# Substitutions in a minibinder directed at ribosome-binding factor A

The target was ribosome-binding factor A from Thermodesulfobium.

Target sequence: MSVKAERLKETIRKELAVLLYELKDVRIKSMVSIMELDMSSDHKNIKVWVSIYGDEKSKEETMKGLVSASRFLRGELARRIGLKYAPQILFAIDNSLERGDKIFEILKKIEH

Starting binder sequence: QSERKKIKRARRVLINAEIIYRLLRRKIRRAPEPDPEDLAELEKLKEVVRELREELAERIRRA

All structures and binding effects described here were computed, not measured in a laboratory.

Step 1. A10R enlarged a residue in binder helix 1 that had only grazed target I103. The substitution was predicted to weaken binding. The arginine packed against I103 and formed a salt bridge with target D101, but binder R59 lost both of those contacts, suggesting that the two arginines competed for one site.

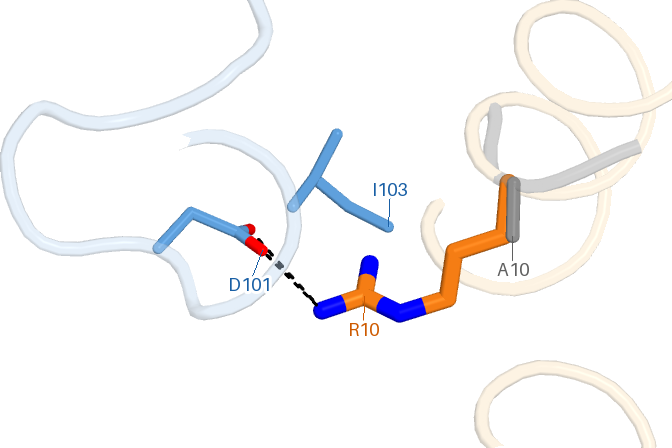
A10R beside target D101 and I103, with the old side chain in gray, the new one in orange and target residues in blue. Here and below, any dashes link polar atoms that lie close in one sampled model; the text counts only contacts that most of the models share.

Step 2. E55D shortened a side chain in binder helix 2 that had rested on target K102 and I106. In predicted binding, the advantage went to the parent sequence. Aspartate kept the charge but only brushed K102, I103 and I106, so the extra reach of glutamate probably mattered.

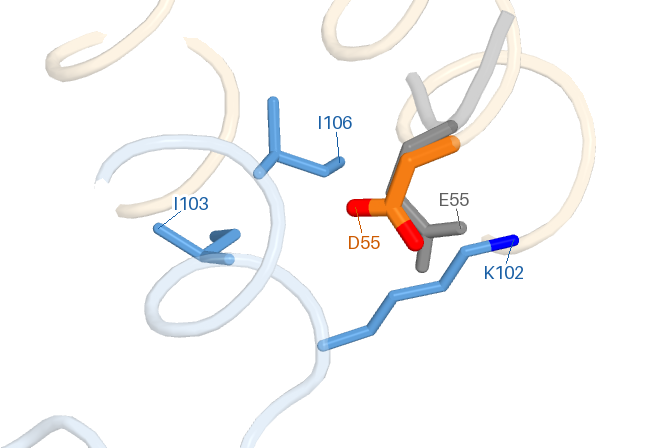
E55D with target K102, I103 and I106.

Step 3. E55W placed a large aromatic ring at the same position. When the binder carried it, predicted affinity fell sharply. Tryptophan packed on target K102 and I103 rather than I106, and binder R59 lost its contacts with target D101 and I103, perhaps crowded out by the ring.

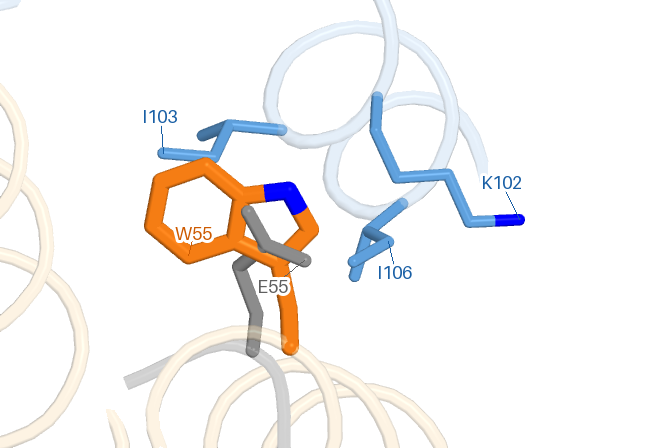
E55W with target K102, I103 and I106.

Step 4. A10V and L52Y together altered binder A10, at the edge of target I103, and L52, which lay on target I103 and I106 from helix 2. Once both were made, the predicted interaction was severely undermined. No reliable binding arrangement emerged. Added bulk around I103 was a possible cause, but neither substitution could be blamed individually.

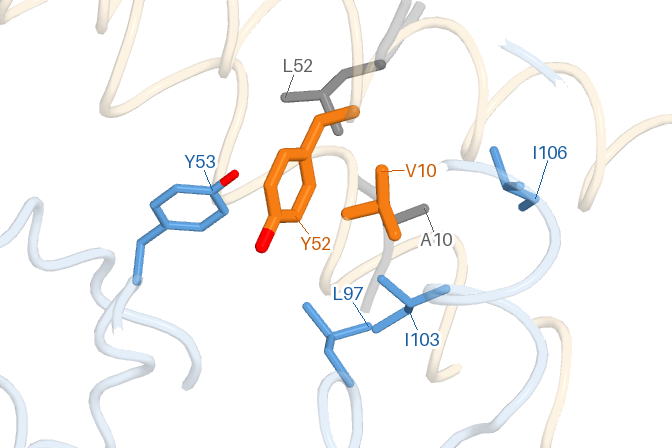
L52Y and A10V with target Y53, L97, I103 and I106.

Step 5. R9I replaced a helix 1 arginine that had packed on target M35, S96 and L97. The binder was predicted to bind about as well as before, and the substitution was not kept. Isoleucine touched the same residues, suggesting that this site did not need a positive charge. Elsewhere, binder R12 lost its salt bridge with target E10.

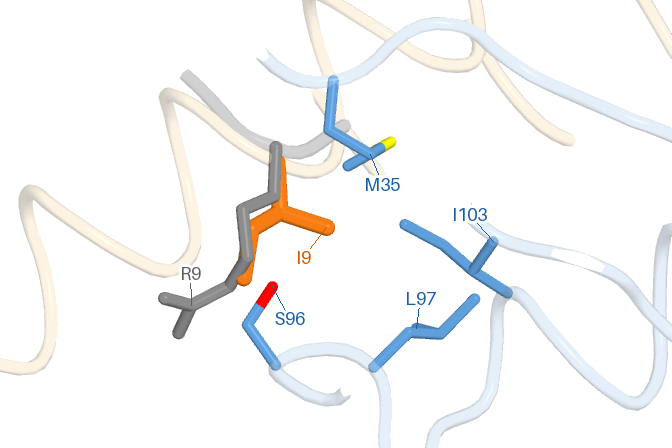
R9I with target M35, S96, L97 and I103.

Step 6. R9N put a short polar side chain against the same target patch. It improved predicted binding and was carried into the parent sequence. Asparagine still packed on target M35 and L97 and added a hydrogen bond to S96, a likely source of the gain that isoleucine could not supply.

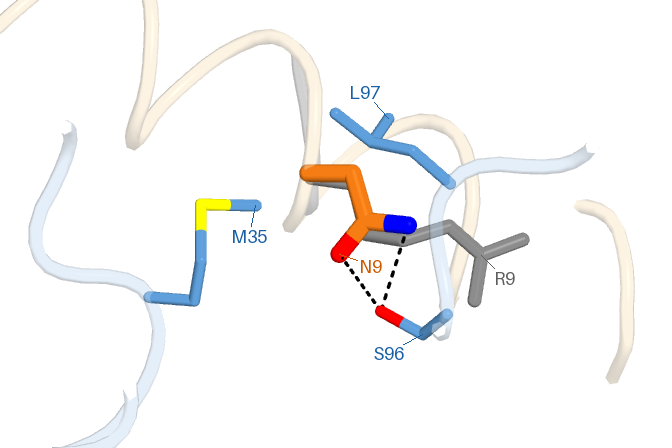
R9N with target M35, S96 and L97.

Step 7. L45R changed a helix 2 leucine that had contacted target I110. Against the parent sequence, the variant had the advantage in predicted binding and was adopted. Arginine, with its long aliphatic stem, kept I110 and also reached target Y21. Binder E41 gained a hydrogen bond to Y21, and binder N16 moved its backbone hydrogen bond from target V32 to I34, so the benefit may have been partly indirect.

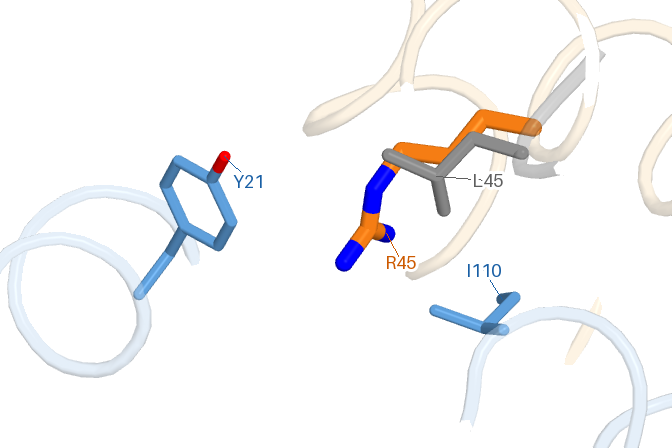
L45R with target Y21 and I110.

Step 8. E55M exchanged the binder glutamate lying on target K102 and I106 for a flexible, uncharged residue. With this substitution, expected affinity fell. Methionine packed on target I103 and I106, while binder L52 and R59 both lost I103. New contacts from binder Q1 and K5 to the target loop around S96 apparently did not compensate. Like tryptophan, methionine seemed to displace its neighbors.

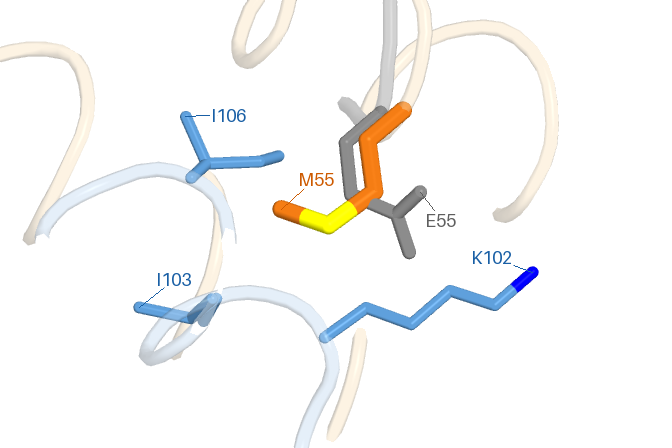
E55M with target K102, I103 and I106.

Step 9. K44R and R59H were combined in helix 2, where K44 had grazed target K109 and R59 had paired with target D101 and packed on I103. With both in place, the modelled interaction was weakened. R44 remained marginal, H59 made no stable contact, and binder E55 lost target I106. The missing salt bridge was a plausible cause, although R59H was not tested alone.

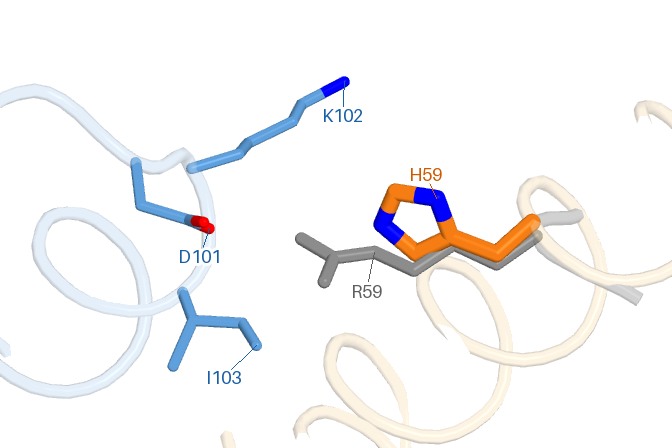
R59H with target D101, K102 and I103.

Step 10. R12I removed a helix 1 arginine that had packed on target M35 and hydrogen-bonded to its backbone, but sat near the like-charged target R13. Predicted binding ended up about the same, and the parent sequence was retained. Isoleucine kept the M35 packing. Relief of charge repulsion may have offset the lost hydrogen bond and the reduced packing of binder N16 and L52.

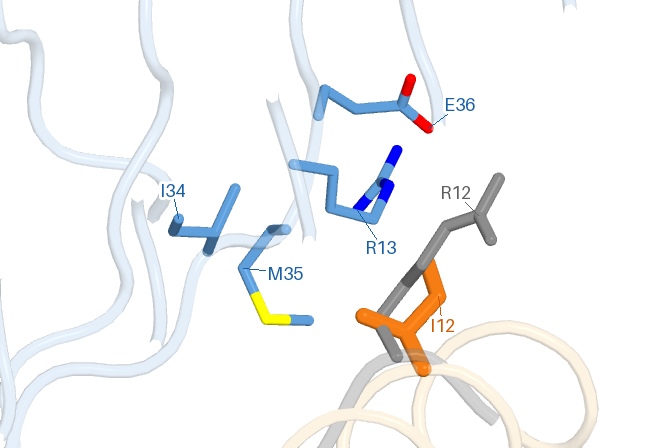
R12I with target R13, I34, M35 and E36.

Step 11. I20L changed the branching of a helix 1 residue resting on target Y21. It weakened predicted binding. Leucine touched target Y21 and M31, and binder R45 replaced E41 as the hydrogen-bond partner of Y21. However, binder N16 lost its packing and backbone hydrogen bond with target I34, which may have outweighed the additions.

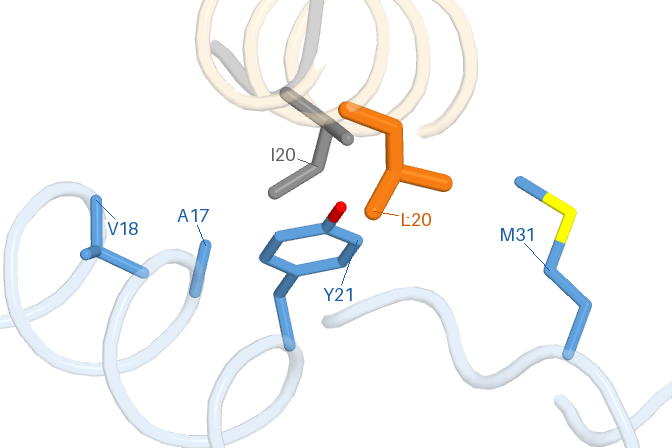
I20L with target A17, V18, Y21 and M31.

Step 12. I19Y enlarged a helix 1 residue that had packed on K14 and A17 of a target helix. Predicted binding favored the parent sequence by a wide margin. The binder shifted position, tyrosine found no stable contact, and binder N16 and E41 lost interactions. The ring was probably too large for this closely fitting site.

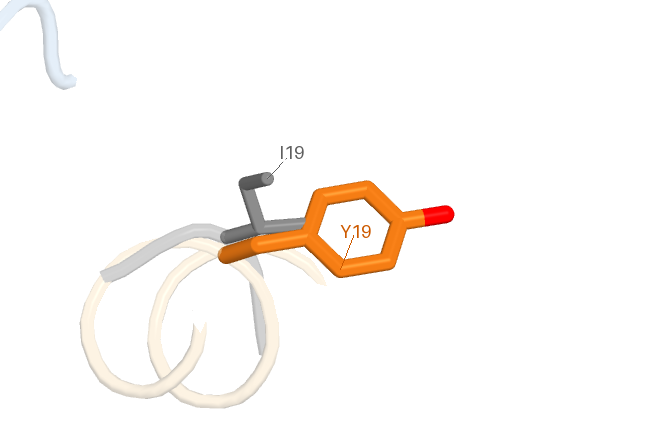
I19Y, with the old binder laid onto the new pose and no target residue near enough to draw.

Step 13. I19V instead trimmed the same binder residue. With valine present, predicted affinity held steady, and the parent sequence was unchanged. Valine kept target K14 but lost target A17, suggesting that the site tolerated a small loss of volume better than a large gain.

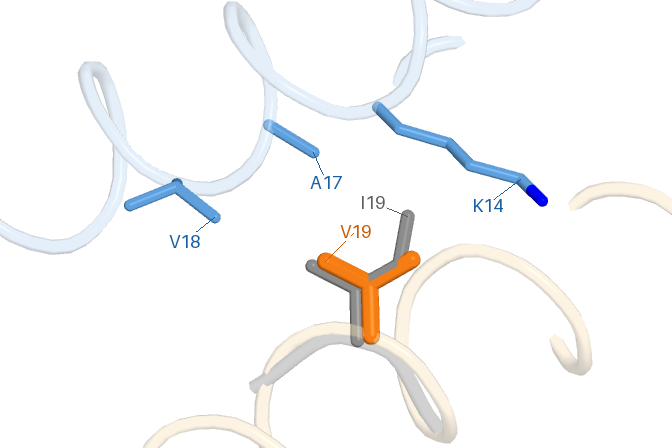
I19V with target K14, A17 and V18.

Step 14. R12A and A17F were made together in helix 1. Binder R12 had contacted target M35 while lying close to target R13, and binder A17 had made no stable contact. After these substitutions, the predicted interaction was strengthened, and both were carried forward. A12 still touched M35, while F17 packed on target M31, Y53, L107 and I110. Filling this hydrophobic patch and removing a charge repulsion could each have helped, despite a few lost contacts elsewhere, but their contributions were not separated.

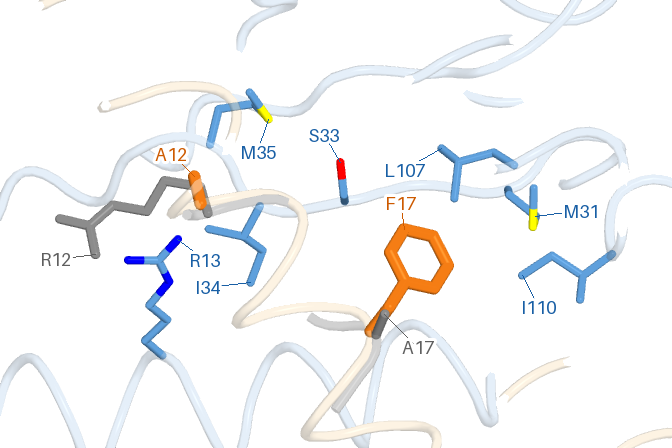
R12A and A17F with target R13, M31, S33, I34, M35, L107 and I110.

Step 15. N9M and R45L replaced the binder asparagine hydrogen-bonded to target S96 and the arginine packed on target I110. The binder was predicted to end up binding much worse. M9 packed on target M35, S96 and L97 without the hydrogen bond, and L45 scarcely reached I110. Binder N16 gained a hydrogen bond to target S33. Both losses agreed with steps 6 and 7, although their shares were unknown.

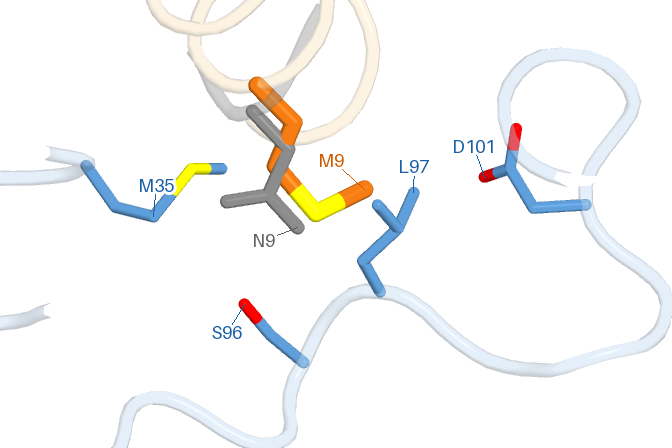
N9M with target M35, S96, L97 and D101.

Step 16. N16T and P32G changed binder N16, which had packed on target S33 and hydrogen-bonded to the I34 backbone, and P32, a binder loop residue without stable target contact. The pair greatly weakened predicted binding. No dependable bound arrangement was obtained. Threonine may have been too short to reach the target strand, or glycine may have loosened the loop.

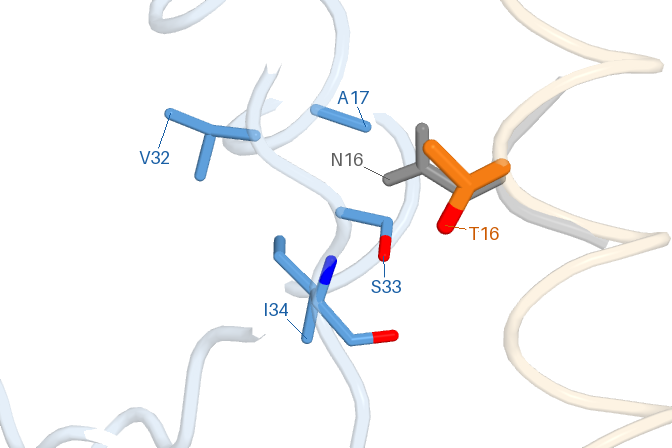
N16T, with the variant laid onto the earlier design's pose, beside target A17, V32, S33 and I34.

Step 17. I20A reduced the binder side chain on target Y21 to a methyl group. In predicted binding, the parent sequence had the advantage. Alanine still touched Y21, but binder I19 lost target A17 and binder R45 lost target I110. Together with I20L, this suggested that the shape of isoleucine helped seat the surrounding residues.

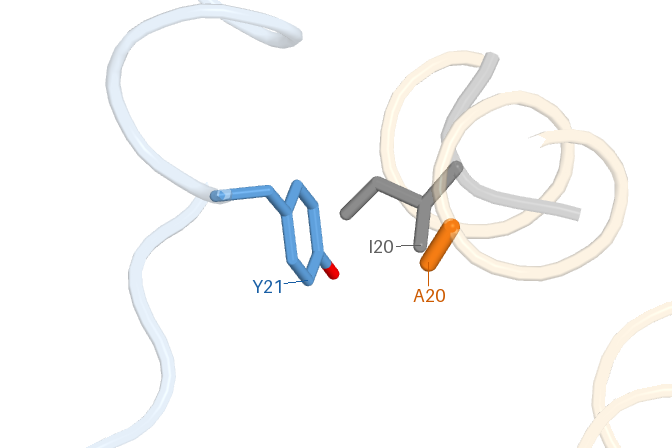
I20A with target Y21.

The best design was that of step 14, carrying R9N, R12A, A17F and L45R. It had a confidently modelled interface and was predicted to bind far better than the starting binder.

Final binder sequence: QSERKKIKNARAVLINFEIIYRLLRRKIRRAPEPDPEDLAELEKRKEVVRELREELAERIRRA

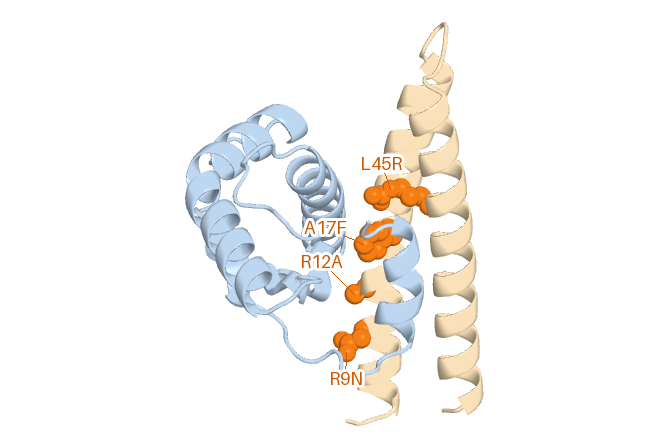
The final complex, with the target in pale blue, the binder in pale orange and side chains differing from the start as orange spheres.

Overall, the predictions favored a closely fitted hydrophobic center with specific polar contacts around it. In binder helix 1, they favored asparagine at 9 for target S96 and, as a pair, alanine at 12 near target R13 and phenylalanine at 17 against target M31, Y53, L107 and I110. Position 19 accepted isoleucine or valine, and position 20 preferred isoleucine against target Y21. Binder N16 held the target strand backbone, supported by binder K8 on target E36 and binder V13 on target M35 and I103.

In helix 2, the predictions favored arginine at 45 on target I110 and glutamate at 55 on target K102 and I106. The best design also kept binder L52 on target I103 and I106, and salt bridges from binder E51 and R59 to target K109 and D101. The models disfavored a large ring at 19 or 55, a shorter side chain at 20 or 55, and new contacts near target I103 that displaced existing ones.